# Nanobody substitutions against a TNase-like protein

A tryptophan in a loop of the target is the most distinctive residue of this site, and several side chains of the starting nanobody (VHH) gather around it. The target is a TNase-like domain-containing protein from an unclassified member of the Spirochaetota, and the sequence used may be a single domain of it. All structures and binding effects reported here are computed, not measured.

Target sequence: MPRALVVRCVDGDTIYVALPRPPEGLGTRERLRLIGVDSPEARQESPTVRQLALAASEFTRRRLEGRIVHLAGDWQRRDRYGRLLAYVYLPDGSCHNAELLREGFAHAYTRFPFQFLEEFRALEAAARRQGRGLWATDGPEKPYRAPVR

Starting nanobody: DVQLVESGGGLVHPGGSLRLSCAASGRTFRLNMMGWFRQAPGKDREFVAAIFSRSGRTYYADSVQGRFTISRDNDKNSVYLQMNSLKPEDTAVYYCAAQEKPSLGIPRPTRVYWGRGTQVTVSS

Predicted complex (target, then binder):
């Protein structure tokens, strides 16, 4: 699995990476879309959705930005916009795509199949039952910016 | 140790139908997801349809929803793609694909098995 430096996080499900020795078919710089997840976008009109989008982006930034990660592909290398499609693994072996779902910062993206489609649906369902992130009933400030205990 | 063999491609007029078959052989009992991708000349390979063996759930690309139907025959380790109302933009090489079920709590991709492809041409 190629190693990459996370240069910048665009939002919860999109990052820029640098690969100093890229394998065949990859560039030294790639815009990367996380497979199987869909984070809210900050440009939404709803203030609640904007706050959730900012929290998802911050979650991804805190875990990934400036770090060396491992990338793994699936059925399709690139989307129609040319973005690299990947799973992102931190040094501890955790999959950031999955952690977005576990912590309630993304929907499982099921319009396109990927190897873990059913597992990711289960992670979202569990996050919903636990009221995490997007699935909290109390509003945007509690789950990930300044949670009230 | 899984081999996939496609069949059923051919030339058909717009509005016509074809049924593609994909037979899996070898160590097939671990396969969880089987499906179809297609590649037109000069384009990237794109998803068409998939079926999951345990849940039986099916998934389709937007461009084929309502026209294509994927199905599975458990006894023959085969999947089928019924393609109706074919359009010229459906012209492509169609590849069968299969993946084994992930085995651990941390999702890690397993090997994807690919067939050699079967040509579908929709032309007047």
């Amino acid at each position: 699995m190629p190693r990459a430096l996370v240069v910048r996080c665009v939002d919860g499900d999109t990052i820029y990476v640098a690969l100093p020795r890229p394998p065949e078919g990859l560039g030294t710089r790639e815009r990367l879309r996380l497979i199987g997840v869909d984070s809210p976008e900050a440009r939404q009109e709803s203030p609640t959705v904007r706050q959730l989008a900012l929290a998802a982006s911050e979650f991804t930034r805190r875990r990934l930005e400036g770090r060396i990660v491992h990338l793994a592909g699936d059925w399709q290398r690139r989307d129609r916009y040319g973005r690299l499609l990947a799973y992102v693994y931190l040094p501890d072996g955790s999959c950031h795509n999955a952690e977005l779902l576990r912590e309630g910062f993304a929907h499982a993206y099921t319009r396109f199949p990927f190897q873990f489609l059913e597992e990711f649906r289960a992670l979202e369902a569990a996050a919903r039952r636990q009221g995490r992130g997007l699935w909290a009933t109390d509003g945007p400030e509690k789950p990930y910016r300044a949670p009230v205990r | 140790d899984v081999q996939l063999v496609e069949s059923g491609g051919g030339l058909v007029h717009p509005g016509g139908s074809l049924r593609l078959s994909c037979a899996a052989s070898g160590r097939t009992f671990r396969l969880n997801m089987m499906g179809w991708f297609r590649q037109a000349p000069g384009k990237d390979r794109e998803f068409v349809a998939a079926i999951f063996s345990r849940s039986g759930r099916t998934y389709y690309a937007d461009s084929v929803q309502g026209r294509f139907t994927i199905s599975r025959d458990n006894d023959k380790n085969s999947v089928y793609l019924q393609m109706n109302s074919l359009k010229p933009e459906d012209t492509a090489v169609y590849y069968c694909a299969a993946q084994e079920k992930p085995s651990l709590g941390i999702p890690r991709p397993t090997r994807v098995y690919w067939g050699r492809g079967t040509q579908v041409t929709v032309s007047s």

Residues are numbered sequentially along each chain, not by an antibody scheme. The tryptophan is target W75, initially contacted by binder M33, F37, A97, Q99 and V112. The binder also covers a target loop running from R111 to F116 and the start of the helix that follows. Each mutant is built on the incumbent, the best design up to that point, and compared with it.

## 1. P102A

The binder with P102A is predicted to outbind the starting design. In CDR3, proline rests against target Q115 and F116, whereas alanine forms a backbone hydrogen bond with Q115. Nearby, binder L104 gains a backbone hydrogen bond to target Y89. Removing the proline ring frees an amide NH and relaxes the backbone, which may let the loop settle more closely. This mutant becomes the incumbent.

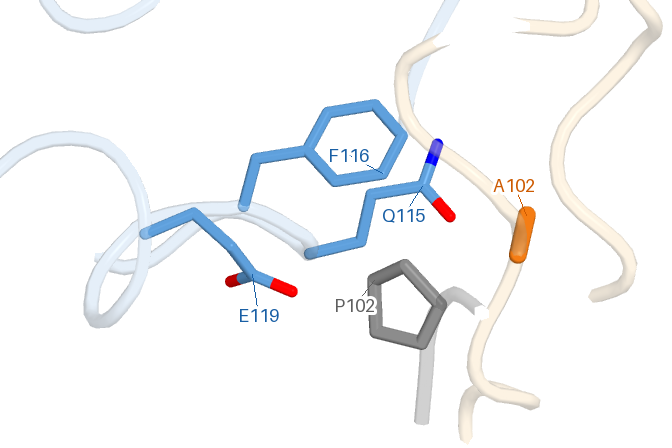
P102A near target Q115, F116 and E119, with the old side chain in gray, the new one in orange and target residues in blue. The close-ups each come from a single predicted structure, whose polar contacts are dashed; the text follows the consensus of the predictions, so the two can differ.

## 2. G35H/R57L

Binding with G35H/R57L is predicted to worsen. At CDR1 position 35, glycine only grazes target W75, while histidine lies against it. In CDR2, leucine removes a positive charge close to target R121 but finds no lasting contact. Binder A50 loses W75, and A102 loses its bond to target Q115. Histidine may crowd the tryptophan, though the two effects cannot be separated. Neither substitution is kept.

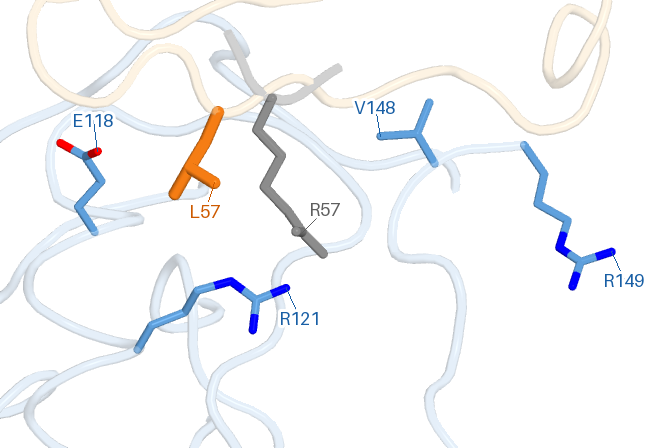
R57L with target E118, R121, V148 and R149.

## 3. M33V/I106V

This mutant carries M33V/I106V, and it is expected to bind the target less readily. Methionine in CDR1 spans target W75, P113 and F114, but the shorter valine reaches only W75. In CDR3, I106 has just a marginal contact with target Y89, and V106 has none that persists. Lost reach at position 33 is the likelier cause, and the incumbent stands.

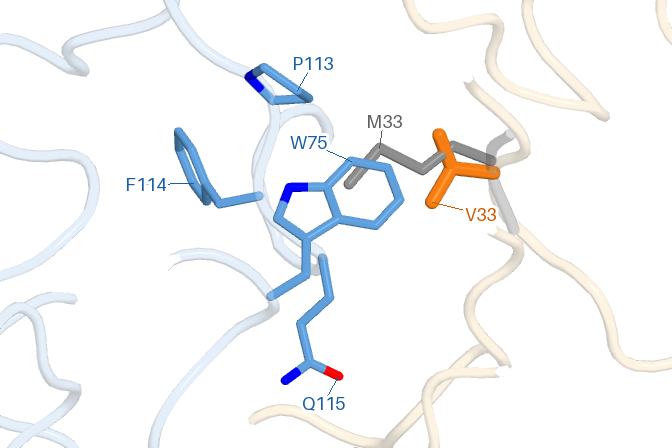
M33V with target W75, P113, F114 and Q115.

## 4. F52N

With F52N, predicted binding holds roughly steady. The CDR2 phenylalanine covers target P113, L117 and E118, while asparagine engages none of them consistently. Binder M33 also loses target F114, S55 its hydrogen bond to E118, and K101 its salt bridge with E119. The contacts do not explain why these losses cost so little. F52 is retained.

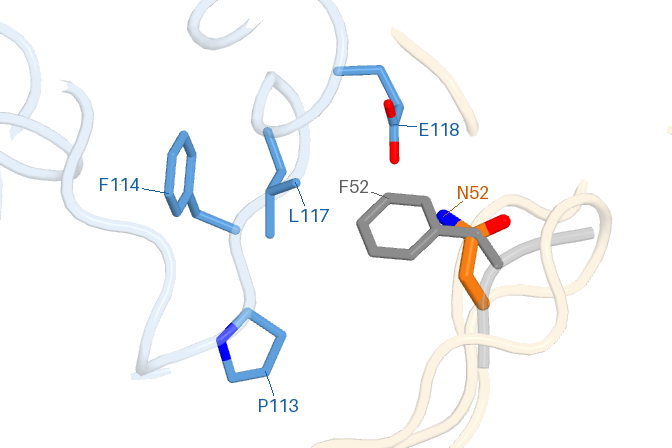
F52N with target P113, F114, L117 and E118.

## 5. L104P

The binder with L104P is predicted to underperform the incumbent. The CDR3 leucine sits against target C95, F116 and F120, and its backbone bonds to Y89. Proline keeps none of this, and the pose shifts. Binder I106 and P107 pick up contacts with target G93, Y89 and C95, but N32, A50 and Q99 lose theirs with Q115, W75 and D74, respectively. Leucine probably anchors the loop in this hydrophobic patch, which the short, rigid proline cannot do. L104 stays.

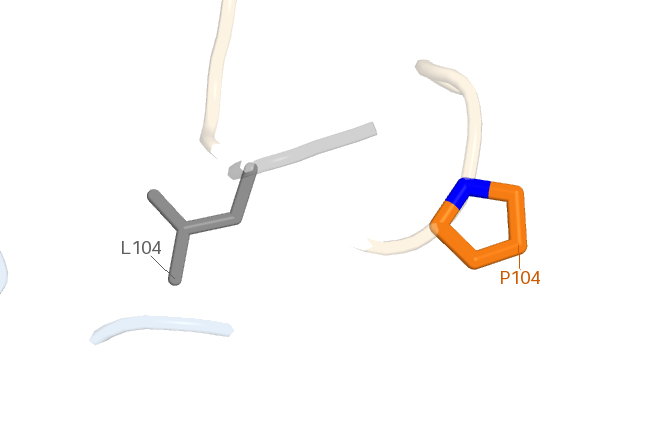
L104P, with the old binder superimposed on the new pose and no target residue near enough to draw.

## 6. A102I/T110R

Binding with A102I/T110R is computed to worsen. Isoleucine touches target Q115 and F116 but lacks alanine's backbone bond. Further along CDR3, T110 hydrogen-bonds to target Q115 and the backbone of G73 and rests against D74, whereas arginine merely brushes Q115. The salt bridge from binder K101 to target E119 also disappears. Either larger side chain may fit poorly beside Q115, and both are discarded.

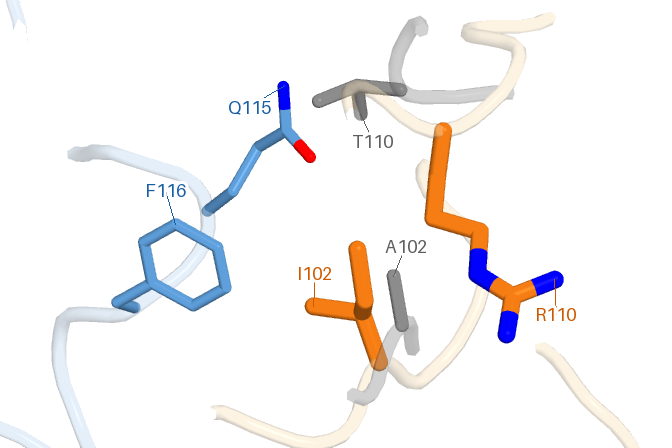
T110R and A102I with target Q115 and F116, the old binder superimposed on the new pose.

## 7. F52G/Y59A

The substitutions here are F52G/Y59A, and the binder is expected to bind far less readily. Both CDR2 rings cover target P113 and L117 in the incumbent, and F52 also reaches E118. The mutant cannot be placed reliably on the target, so its contacts are unknown. Since F52N is tolerated, the cause may be the loss of Y59, the loss of both rings together, or the flexibility of glycine. The incumbent is unchanged.

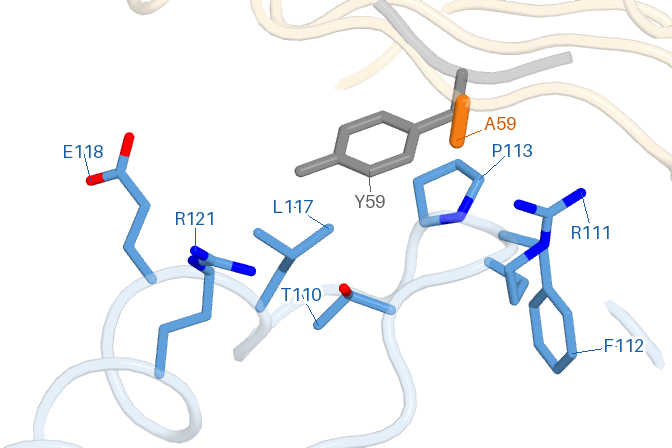
Y59A with target residues including P113, L117, E118 and R121.

## 8. M33L

With M33L, predicted binding improves. Leucine meets the same target residues as methionine: W75, P113 and F114. Binder N32 and A102 both lose hydrogen bonds to target Q115, so the contacts alone do not account for the gain. One possibility is that leucine fills the same hydrophobic space with less flexibility while keeping the reach that valine lacks. M33L is carried forward.

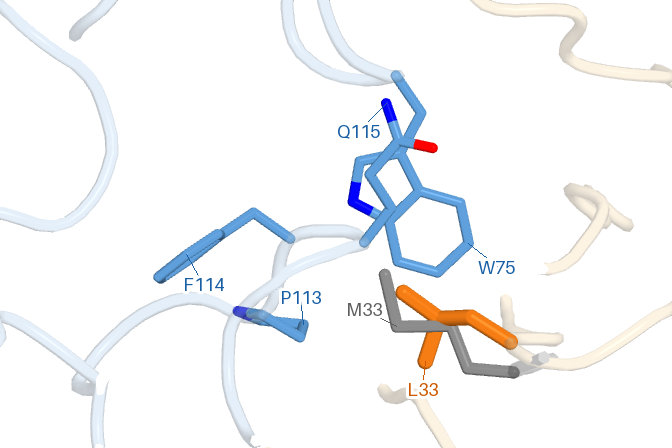
M33L with target W75, P113, F114 and Q115.

## 9. S55D/R108S

The binder with S55D/R108S is predicted to underperform the incumbent. In CDR2, S55 hydrogen-bonds to target E118, and aspartate replaces that bond with a negative charge beside the glutamate. CDR3 position 108 only skims target M1 and A72, whether it is arginine or serine. Repulsion at position 55 is therefore the more plausible cause, although it is not tested alone. Both substitutions are dropped.

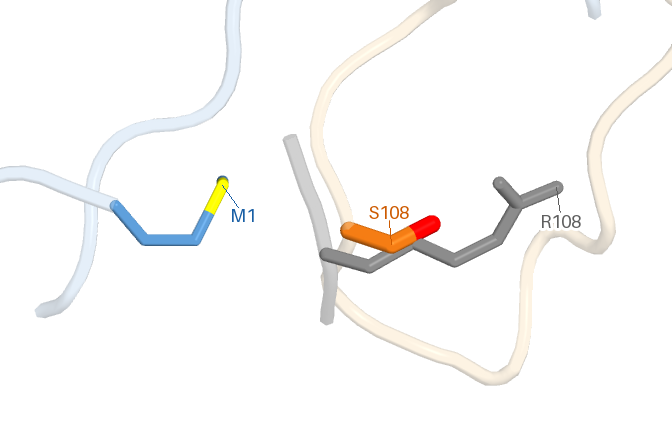
R108S with target M1.

## 10. A102V/V112F

Binding with A102V/V112F is predicted to worsen sharply. Valine at 102 touches target F116, as alanine does in the incumbent. At binder position 112, late in CDR3, phenylalanine extends the valine's contact with target W75 to G73 and D74. Binder L33 meanwhile loses target F114. The added bulk may disturb the fit around the tryptophan, or branching at 102 may strain the loop. The mutant is set aside.

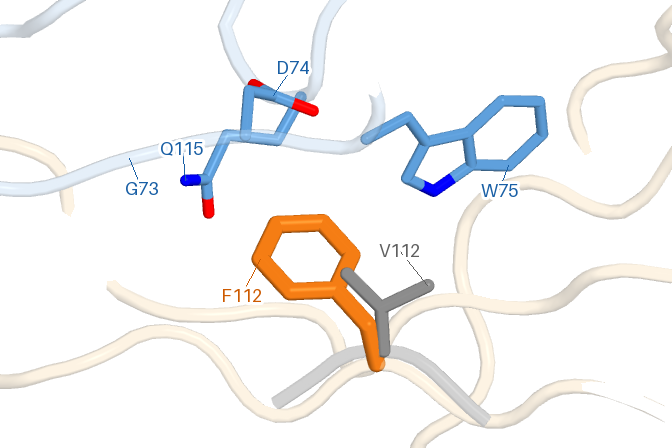
V112F with target G73, D74, W75 and Q115.

## 11. R57N/T110P

This mutant bears R57N/T110P, and it is expected to bind the target more readily. Asparagine removes the positive charge near target R121 and, unlike the leucine tried earlier, hydrogen-bonds to E118. Proline gives up threonine's hydrogen bonds to target G73 and Q115 and instead rests against D74 and Q115. Binder N32 and Q99 gain hydrogen bonds to Q115, and A102 now touches it. Better charge matching and a rearrangement around Q115 may both contribute. The pair enters the incumbent together.

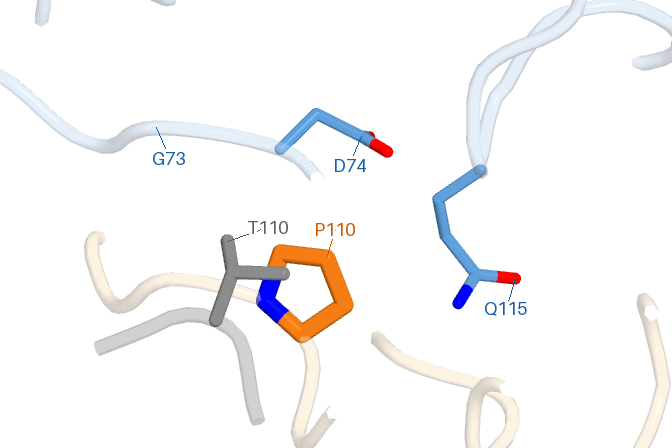
T110P with target G73, D74 and Q115.

## 12. T58M

With T58M, modelled binding is essentially unchanged. Neither threonine nor methionine at this CDR2 position maintains contact with the target, which probably explains the indifference. T58 is retained.

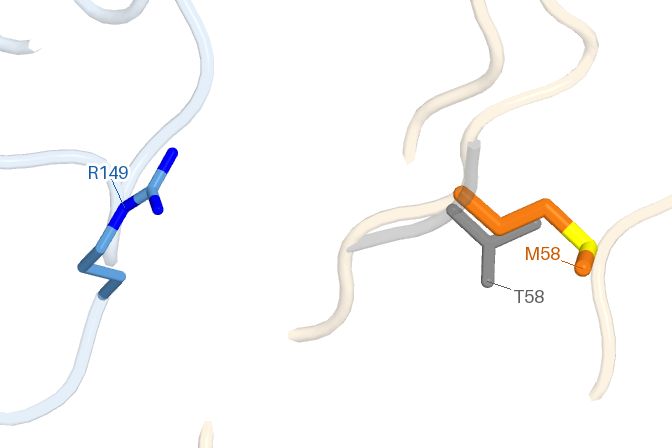
T58M with target R149.

## 13. N32K/P110I

The binder with N32K/P110I is predicted to outbind the incumbent. In CDR1, N32 hydrogen-bonds to target Q115. Lysine keeps that interaction, bonds to the Q115 backbone as well, lies along the residue and forms a salt bridge with E119. Isoleucine at 110 stays against Q115 and exchanges target D74 for Y87, while binder A102 regains its backbone bond to Q115. A long cation suits the acidic helix and a hydrophobic side chain suits the tyrosine, so either could supply the gain. Both are carried forward.

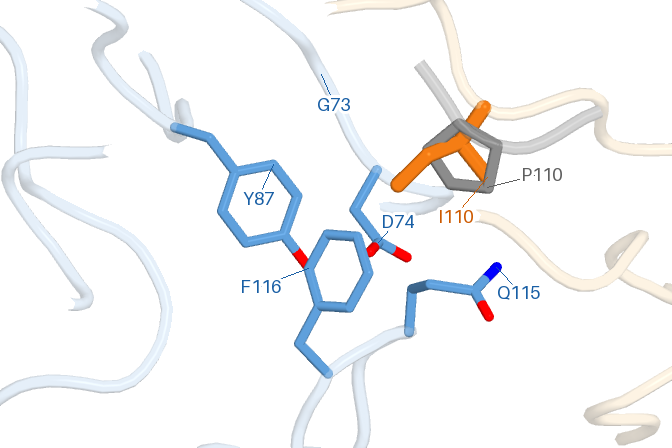
P110I with target G73, D74, Y87, Q115 and F116.

## 14. A50T

Binding with A50T is computed to worsen. The CDR2 alanine touches both target W75 and P113, whereas threonine keeps only P113. Binder K32 loses a hydrogen bond to target Q115, L33 loses F114, and I110 loses Y87. These scattered losses suggest that a branched, polar side chain is too large for the space and nudges the surfaces apart. A50 stays.

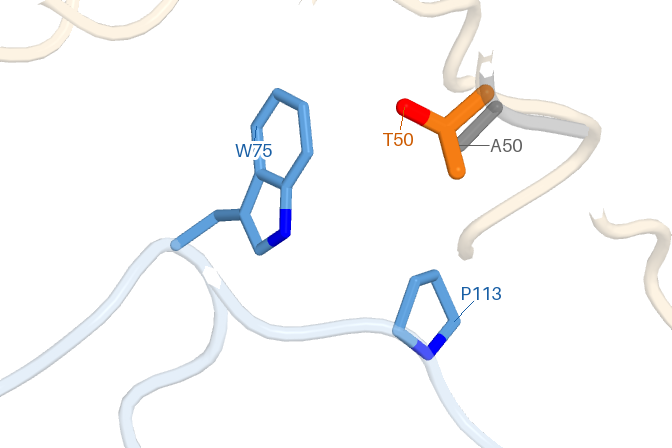
A50T with target W75 and P113.

## 15. G35Y/A97W

The substitutions are G35Y/A97W, and the binder is expected to bind far less readily. Tyrosine contacts target W75 and P113 where glycine scarcely reaches W75. In CDR3, however, A97 touches W75 and the new tryptophan makes no stable target contact. Binder F47 gains W75 and P107 gains target M1, but L33 loses W75 and F114, and K32 loses a bond to Q115. The large rings probably take up room that the target's tryptophan needs. Neither is kept.

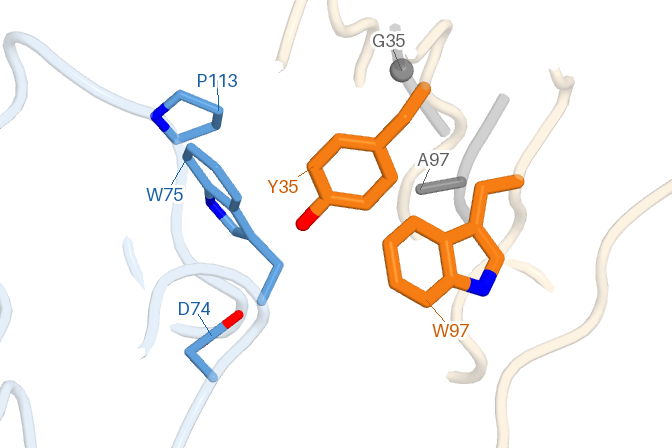
G35Y and A97W with target D74, W75 and P113.

## 16. P107V

With P107V, predicted binding holds about level. The CDR3 proline lies against target Y89, and valine adds M1 and G93. These contacts appear to be peripheral, and they bring no clear benefit. P107 remains in the incumbent.

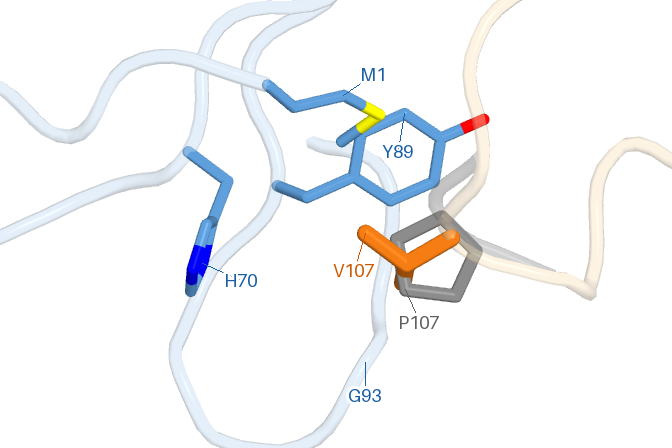
P107V with target M1, H70, Y89 and G93.

## 17. L33I/G35N

The binder with L33I/G35N is predicted to underperform the incumbent by a wide margin. Isoleucine meets target Q115 in place of leucine's W75 and F114, and asparagine only grazes P113. Binder A50 and A97 lose W75, and Y59 loses P113. New contacts from binder P107 to target M1 and from I110 to D74 evidently do not compensate. Branching next to the backbone at 33, as with valine, or any side chain at 35 could unseat the tryptophan. The incumbent stands.

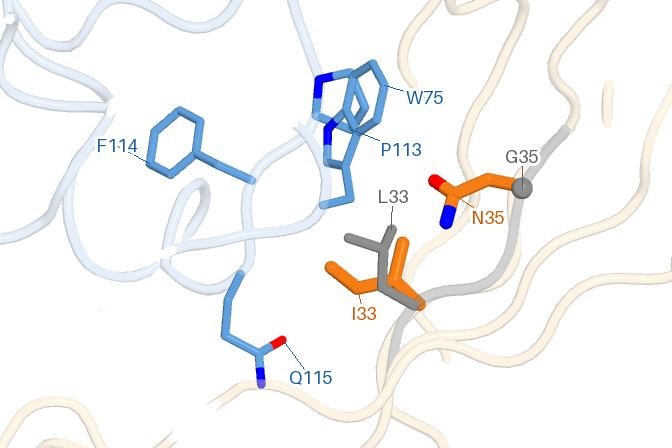
L33I and G35N with target W75, P113, F114 and Q115.

## 18. K32H/Q99S

Binding with K32H/Q99S is predicted to worsen. Histidine preserves lysine's interactions with target Q115, but it is shorter and mostly uncharged, and the salt bridge to E119 is gone. In CDR3, Q99 hydrogen-bonds to target D74 and Q115 and lies against W75, while serine hardly reaches Q115. Binder I110 gains target F116, and A102 loses its backbone bond. Both substitutions remove polar contacts, so both may contribute. Neither is adopted.

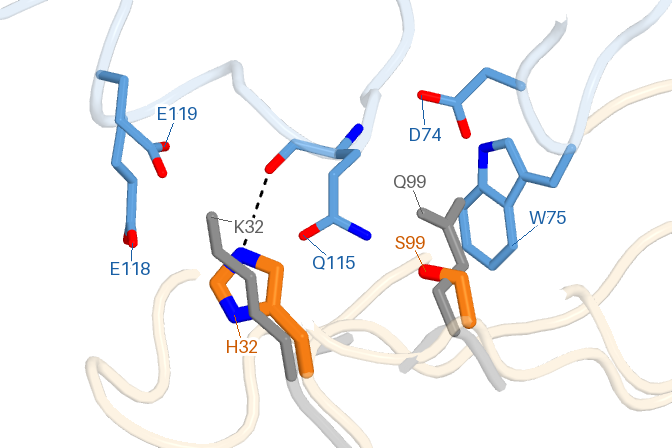
K32H and Q99S with target D74, W75, Q115, E118 and E119.

## The final design

The best design overall is mutant 13, which differs from the start by N32K/M33L/R57N/P102A/T110I. It is predicted to bind far better than the starting nanobody, and its interface is modelled with confidence.

Final sequence: DVQLVESGGGLVHPGGSLRLSCAASGRTFRLKLMGWFRQAPGKDREFVAAIFSRSGNTYYADSVQGRFTISRDNDKNSVYLQMNSLKPEDTAVYYCAAQEKASLGIPRPIRVYWGRGTQVTVSS

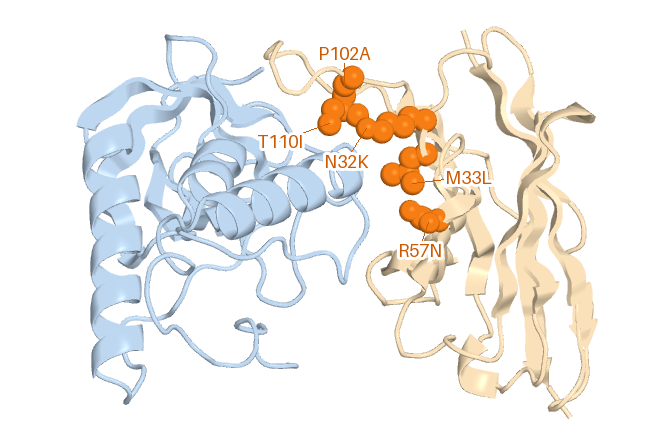
The whole final complex, with the target in pale blue, the binder in pale orange and side chains that differ from the start as orange spheres.

## What the target wants from a binder

The predictions favor a close hydrophobic enclosure for target W75, formed by binder L33, F37, A50, A97, Q99, V112 and W114. Leucine is the best residue tried at 33. Every mutant that enlarges position 35, 50, 97 or 112 fares worse, although only A50T is tested alone.

Around target Q115, the predictions favor long polar side chains and an accessible backbone. Binder K32 and Q99 hydrogen-bond to it, as do the backbones of E100 and A102, and K32 also pairs with target E119. Alanine is preferred at 102, and the mutants with proline or isoleucine at 110 improve while the one with arginine does not. Binder L104 appears to secure CDR3 against target C95, A98, F116 and F120.

On the CDR2 side, the favored design places neutral hydrogen-bonding residues, S55 and N57, beside target E118 and keeps aromatic cover on P113 and L117. In the framework, binder F47 meets target F112 and P113, and D62 pairs with target R111. Positions 52, 58 and 107 each tolerate the single substitution tried there.

The predictions argue against added bulk around target W75, valine or isoleucine at binder 33 or 102, proline at 104, stripping both CDR2 rings, and like charges beside target E118 or R121. Much of this evidence comes from paired substitutions, so the individual assignments remain inferences.